# Side-chain preferences of a minibinder against a Bacteroidota XRE family regulator

This site on an XRE family transcriptional regulator from Bacteroidota posed a problem of mixed chemistry. Its helices presented leucine, isoleucine and methionine beside charged side chains and loop backbone, so a binder had to cover apolar surface without stranding polar groups away from water.

Target sequence: MEISNTLPDREKIAARLREARALSGLSQAQAAYKLGLQRPAVSEIEAGKRKVSAEEIIQFANLYKVATSWLLLKEEESDEYMSEQIKFAARELSKMSQDDVQKLLEVIKILPK

The starting design, a three-helix minibinder of 66 residues: SIAYEFLEALIEYVEENPGSAEIVFRAIKRVLEEIVREHGGSERMRRLASRVLNAVRSIILSVLSR

Every structure and binding effect described here was computed, not measured. A script chose the edits and made each mutant from the best design so far. All edits were to the binder.

## Binder helix 1 and the target's C-terminal helix

Once I2L/N17S was introduced, the predicted interaction with the target remained about the same. Leucine lay against target Q98, V101 and Q102, as its isomer had. In the loop after helix 1, serine kept a faint contact with target K113 and lost that with P112. The starting design was retained.

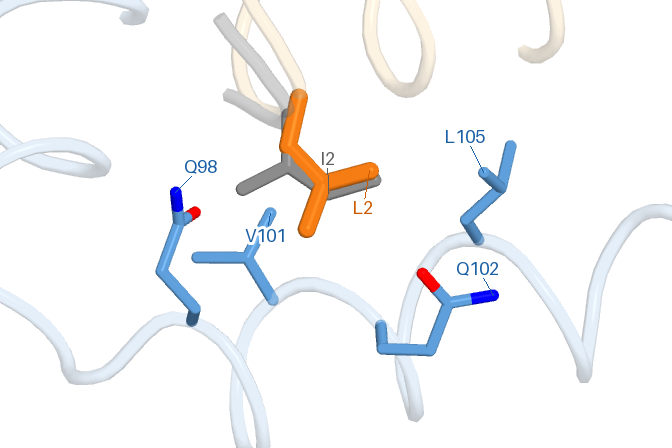
I2L beside target Q98, V101, Q102 and L105, with the old side chain in gray, the new one in orange and target residues in blue. Only one of the repeated predictions is pictured each time, with dashes for its possible hydrogen bonds; only those that persist from model to model count as bonds in the text.

The E5T mutant was predicted to bind about as strongly as the starting design. Glutamate on helix 1 had only grazed target L105, whereas threonine rested against it. A methyl group suits a leucine neighbour, but the added contact was apparently too small to matter.

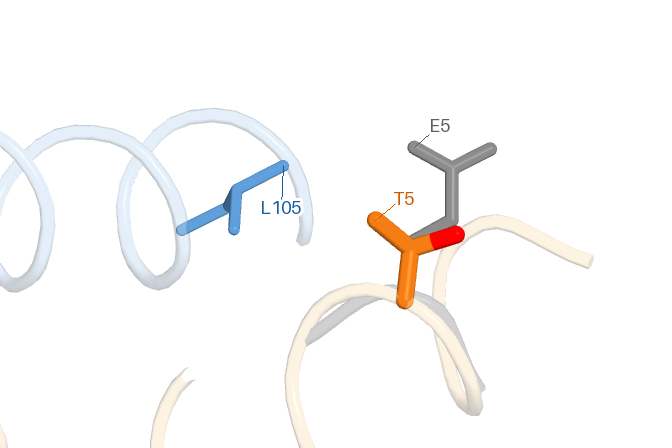
E5T beside target L105.

Carrying F6W, the binder was probably no different in computed affinity. Tryptophan covered the same target residues as phenylalanine (L93, L104, L105 and I108) and added a hydrogen bond to the L104 backbone. Binder I2 lost target Q98 and binder Y13 lost target I108, which may have offset the gain.

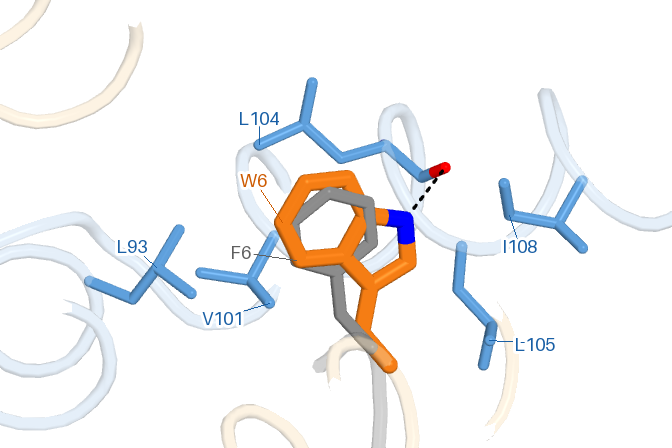
F6W among target L93, V101, L104, L105 and I108.

## The central apolar surface

With L10F/L48Q in place, the modelled interaction was essentially unaltered. Phenylalanine took over leucine's contact with target I108. On helix 3, glutamine stayed against target K95 and M96 and replaced packing against E92 with hydrogen bonds to its side chain and backbone. This partly charged edge seemed to accept either polar or apolar chemistry.

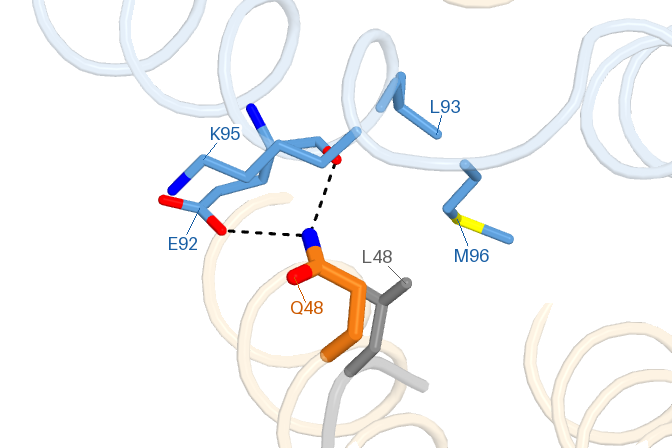
L48Q beside target E92, L93, K95 and M96.

Predicted binding of the I59V mutant roughly matched that of the starting design. Valine, one carbon smaller, still reached target Q85 and I86 from helix 3. Binder E22 lost target A22 and binder L48 lost target E92, at no evident cost.

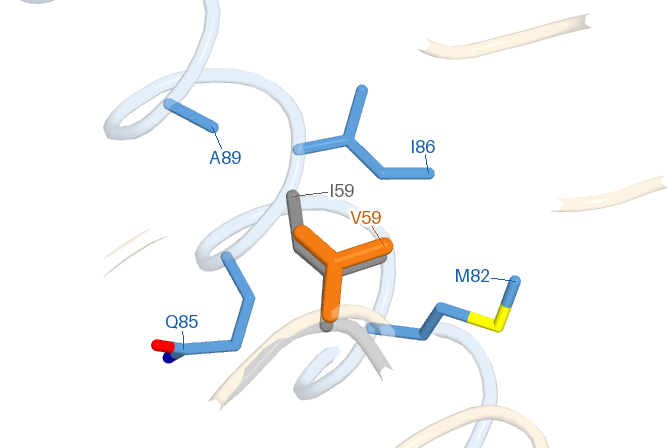
I59V near target M82, Q85, I86 and A89.

A binder carrying L7V was expected to be neither stronger nor weaker. Leucine on helix 1 had met target A89, A90 and L93, while the shorter valine met I86 instead. Binder I35 gained target L104, and binder F6 and I59 lost target L105 and I86, respectively. The apolar surface appeared to tolerate some repacking.

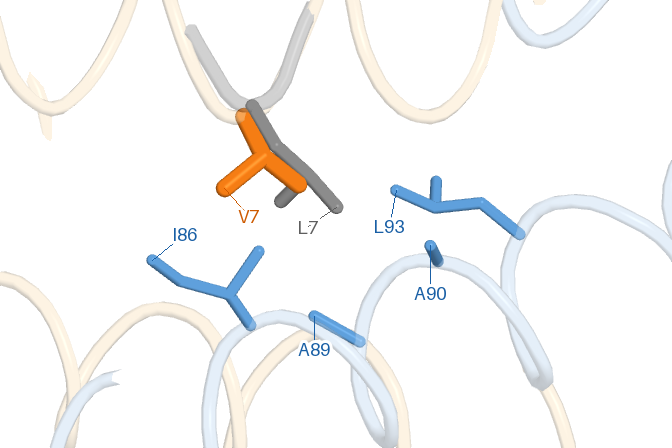
L7V near target I86, A89, A90 and L93.

After A3V/V52M was introduced, the predicted interaction persisted much as before. Valine kept alanine's contacts with target A90 and L93, and methionine on helix 3 added target A89 to E92 and L93. There seemed to be room for the extra bulk, but no net reward.

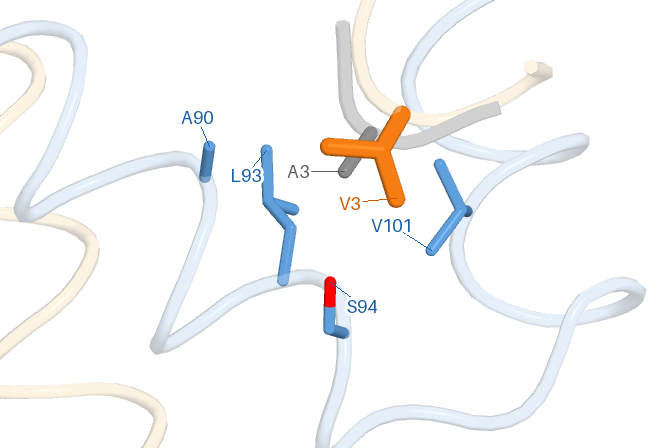
A3V near target A90, L93, S94 and V101.

The L10I/L32T mutant bound about as well as the starting design in the prediction. Isoleucine stayed on target I108, but threonine on helix 2 gave up target M96 and only brushed L104. New contacts, including binder L7 with target I86 and binder I28 with target I108, may have compensated. None of the edits to this point was carried forward.

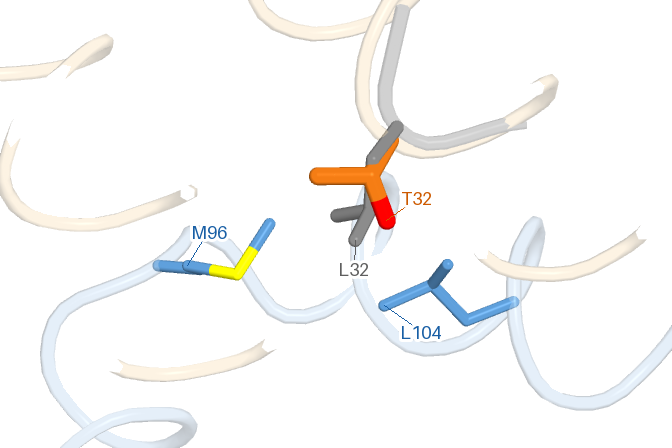
L32T beside target M96 and L104.

## The patch around target L23

Carrying R57K/V63T, the design was predicted to be a stronger binder, and it became the best design so far. Arginine on helix 3 had leaned on target L23, whereas lysine formed a hydrogen bond to the backbone of target Y64. Position 63 only skimmed target M82 before and after. Pairing lysine's ammonium group with a backbone carbonyl was the likelier source of the gain, although neither edit was tested alone.

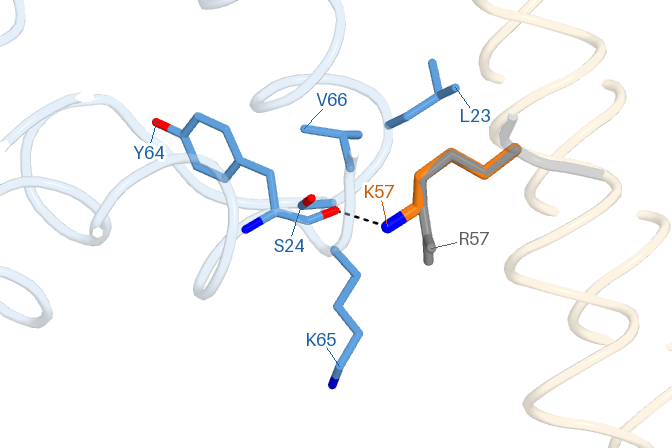
R57K near target L23, S24, Y64, K65 and V66.

Once F25H/E33D was added to that design, the computed interaction weakened, and the pair was discarded. Histidine kept phenylalanine's contact with target L23 and added a hydrogen bond to its backbone. Position 33, also on helix 2, had no lasting contact with the target in either form. The contacts did not explain the loss, though a more polar ring against leucine or aspartate's low helix propensity could have contributed.

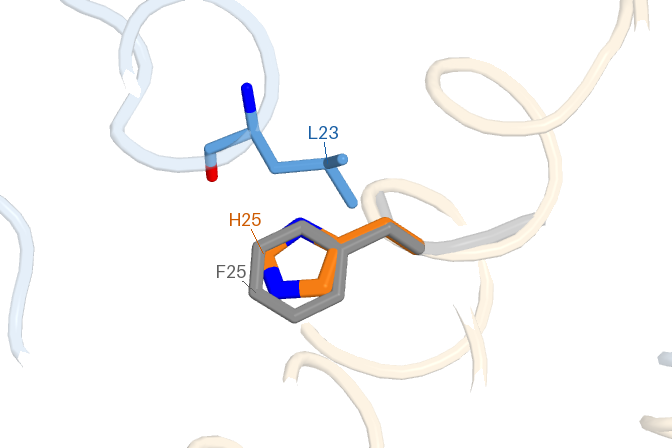
F25H beside target L23.

The Y13R/L61M mutant was predicted to bind less strongly than the best design so far. Arginine on helix 1 kept tyrosine's contacts with target I108 and L111 and its hydrogen bond to the P112 backbone, adding a bond to the L111 backbone but losing K113. Methionine on helix 3 exchanged target E19 for V66 while staying against A20, L23 and W70. Both replacements are more flexible, and ordering them may have cost more than the new contacts returned.

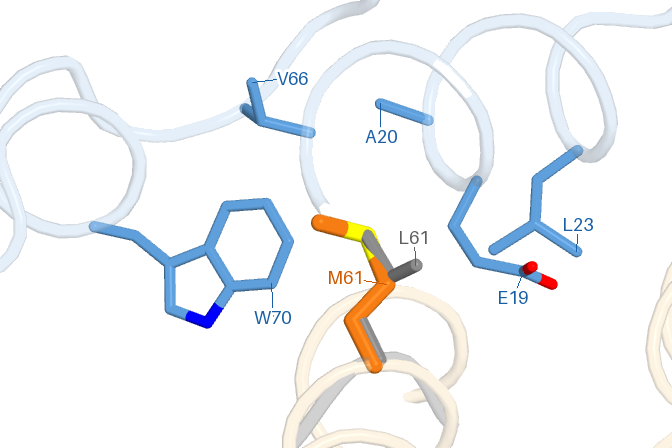
L61M among target E19, A20, L23, V66 and W70.

## Helix 3 and the binder's termini

With A55S/S62A, the binder was expected to bind more strongly, and both edits were carried forward. Serine at 55 kept target A89 but lost F88. Alanine at 62 gave up a hydrogen bond to target Q85 and settled against Y81 and M82, while binder R66 gained target M82 and binder I11 lost it. A methyl group plausibly suited these aromatic and sulfur-bearing neighbours better than a hydroxyl, but the two edits were not separated.

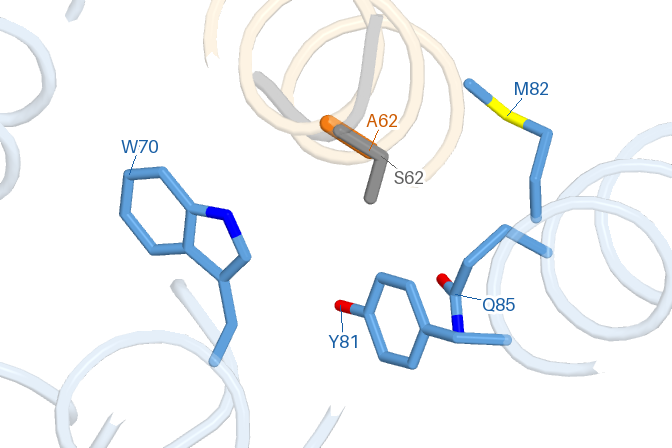
S62A near target W70, Y81, M82 and Q85.

Introducing A3V/R66F weakened the predicted interaction. Valine added target V101 to A90 and L93, but the terminal phenylalanine lost arginine's contact with target M82 and found no stable partner. Other losses included a hydrogen bond from binder K57 to target S24. A3V had been tolerated earlier, so R66F was the likelier cause, although the background and accompanying edit differed.

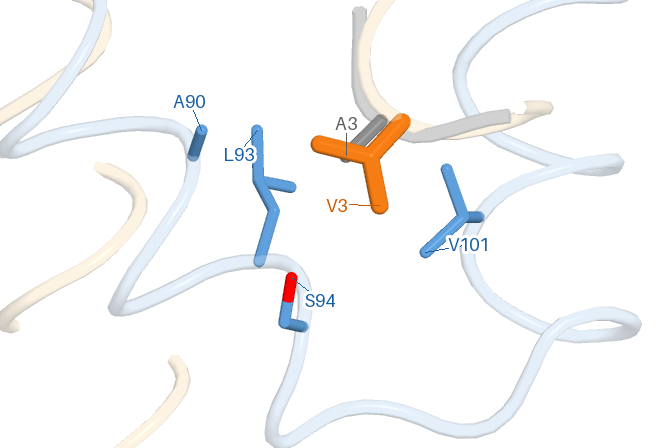
A3V beside target A90, L93, S94 and V101.

For the I2T/R66M mutant, predicted binding was far weaker than for the best design so far. Binder I2 had lain against target Q98, V101 and Q102, and binder R66 against target M82. The mutant could not be placed reliably on the target, so its contacts were unknown. Reduced apolar surface at position 2, loss of the arginine, or both may have been responsible.

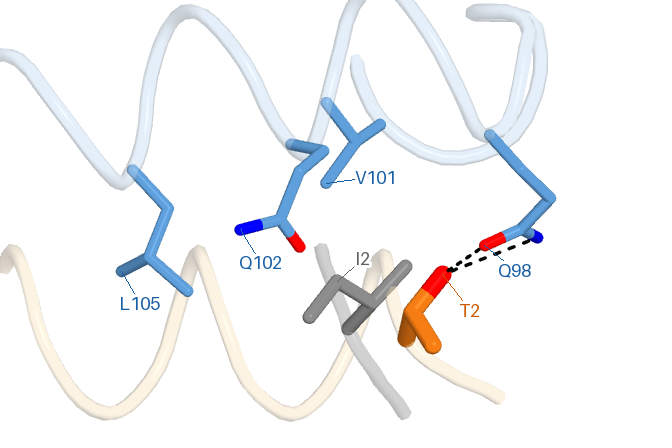
I2T with target Q98, V101, Q102 and L105.

## Helix 2 and the target's loops

Carrying A27S/L32Y, the binder was probably level with the best design so far in modelled affinity, and the edits were not kept. Serine, like alanine, sat at the fringe of target V107 and L111. Tyrosine preserved leucine's contacts with target M96 and L104. Together with the earlier threonine, this suggested that position 32 was permissive.

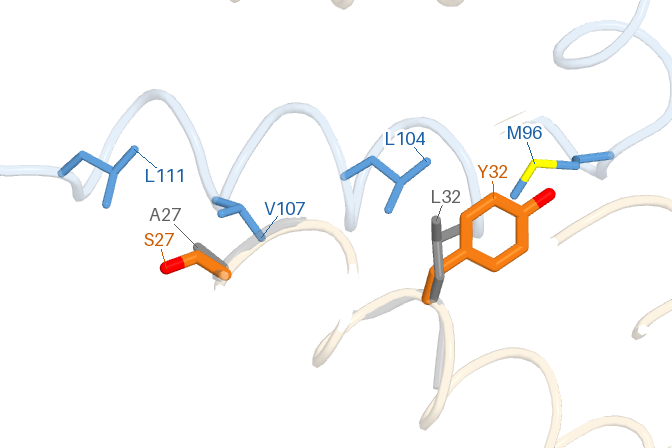
L32Y and A27S near target M96, L104, V107 and L111.

Once S58L was introduced, the predicted interaction strengthened, and this mutant became the best design so far. Serine on helix 3 had scarcely reached target Q85, whereas leucine lay against both Q85 and V66. Binder N54 also gained a hydrogen bond to the backbone of target K65. This single edit probably filled an underused space, outweighing the contacts lost by binder A3, L7 and K57 with target A90, I86 and S24, respectively.

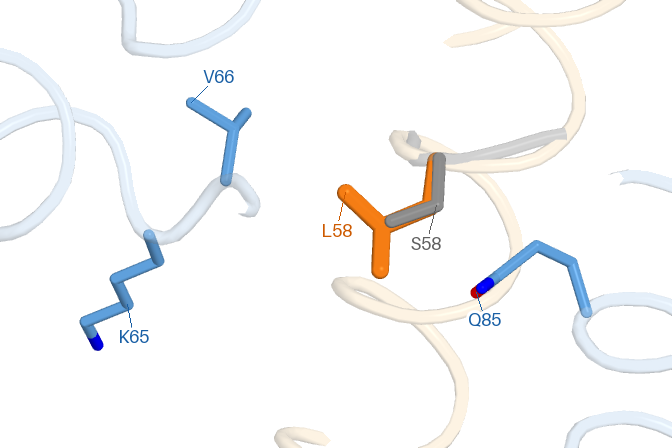
S58L beside target K65, V66 and Q85.

The A27G/R44D mutant was computed to bind about as strongly as the best design so far and was set aside. Glycine kept a marginal contact with target V107 and lost that with L111. Aspartate on helix 3 lost arginine's glancing contact with target K95. Both positions were peripheral, which may explain why even a charge reversal had little effect.

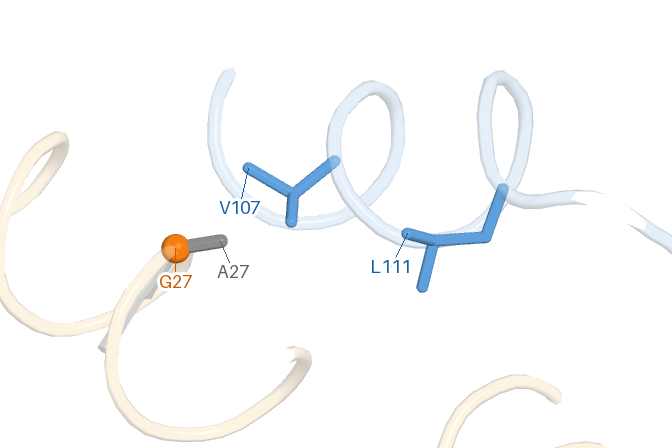
A27G near target V107 and L111.

Carrying Y13F/K57L, the design was predicted to be a weaker binder than the best design so far. Phenylalanine stayed against target I108 and L111 but lacked the hydroxyl to bond with the P112 backbone. Leucine lost target L23 and the hydrogen bond to the Y64 backbone, meeting target I3 and A54 instead, which suggested a shifted pose. Binder N54 also lost its bond to target K65. Backbone hydrogen bonds may have held the binder in register, though neither edit could be blamed alone.

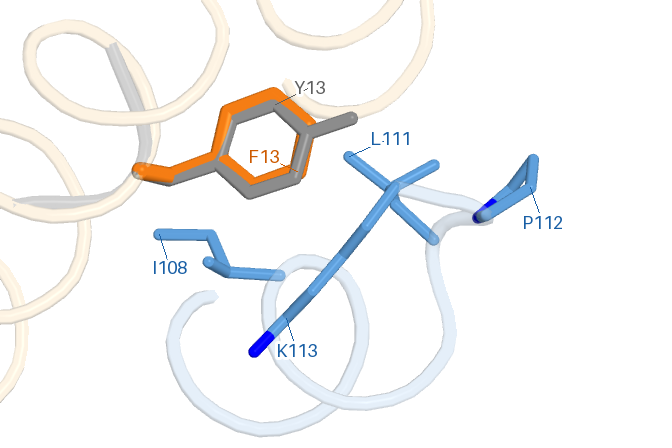
Y13F near target I108, L111, P112 and K113, with the old binder laid onto the new pose.

## The interface as a whole

The best design overall carried A55S/R57K/S58L/S62A/V63T, all on helix 3. It was predicted to bind far better than the starting design, and its interface was modelled with confidence.

Final sequence: SIAYEFLEALIEYVEENPGSAEIVFRAIKRVLEEIVREHGGSERMRRLASRVLNSVKLIILATLSR

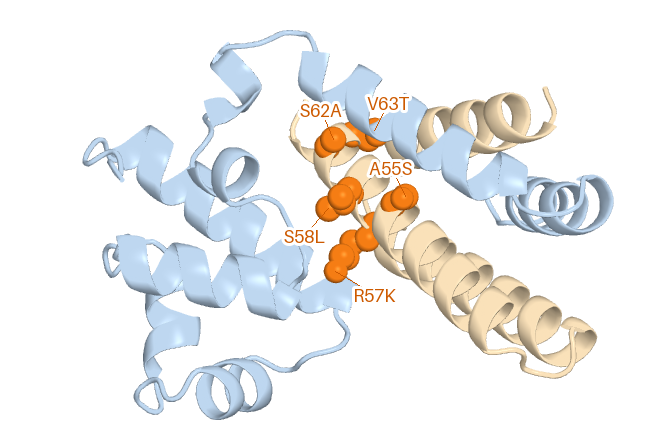
The final complex, with the target in pale blue, the binder in pale orange and side chains that differ from the start as orange spheres.

The predictions favored a broad apolar face with polar contacts at its edges. Binder I2, F6, L7, L10, V31 and V52 covered the target surface formed by L93, V101, L104 and I108, while binder F25, I60 and L61 gathered around target L23. Binder E38 and R51 formed salt bridges with target K103 and E92, although neither was varied. Exchanging one apolar side chain for another across the central surface brought no gain.

On helix 3, the clearest preference was for leucine over serine at 58, reaching target V66 and Q85. The predictions also favored lysine at 57, donating a hydrogen bond to the target Y64 backbone, and a small apolar residue at 62 against target Y81 and M82, though these arrived with V63T and A55S, respectively.

The changes to avoid were all seen in pairs, so their individual costs remained uncertain. The predictions favored keeping binder Y13 and K57 rather than removing their hydrogen-bonding groups, keeping I2 and F25 apolar, and leaving E33, L61 and R66 in place. An added hydrogen bond was not enough to improve predicted binding in the mutants carrying F6W, L48Q, F25H or Y13R.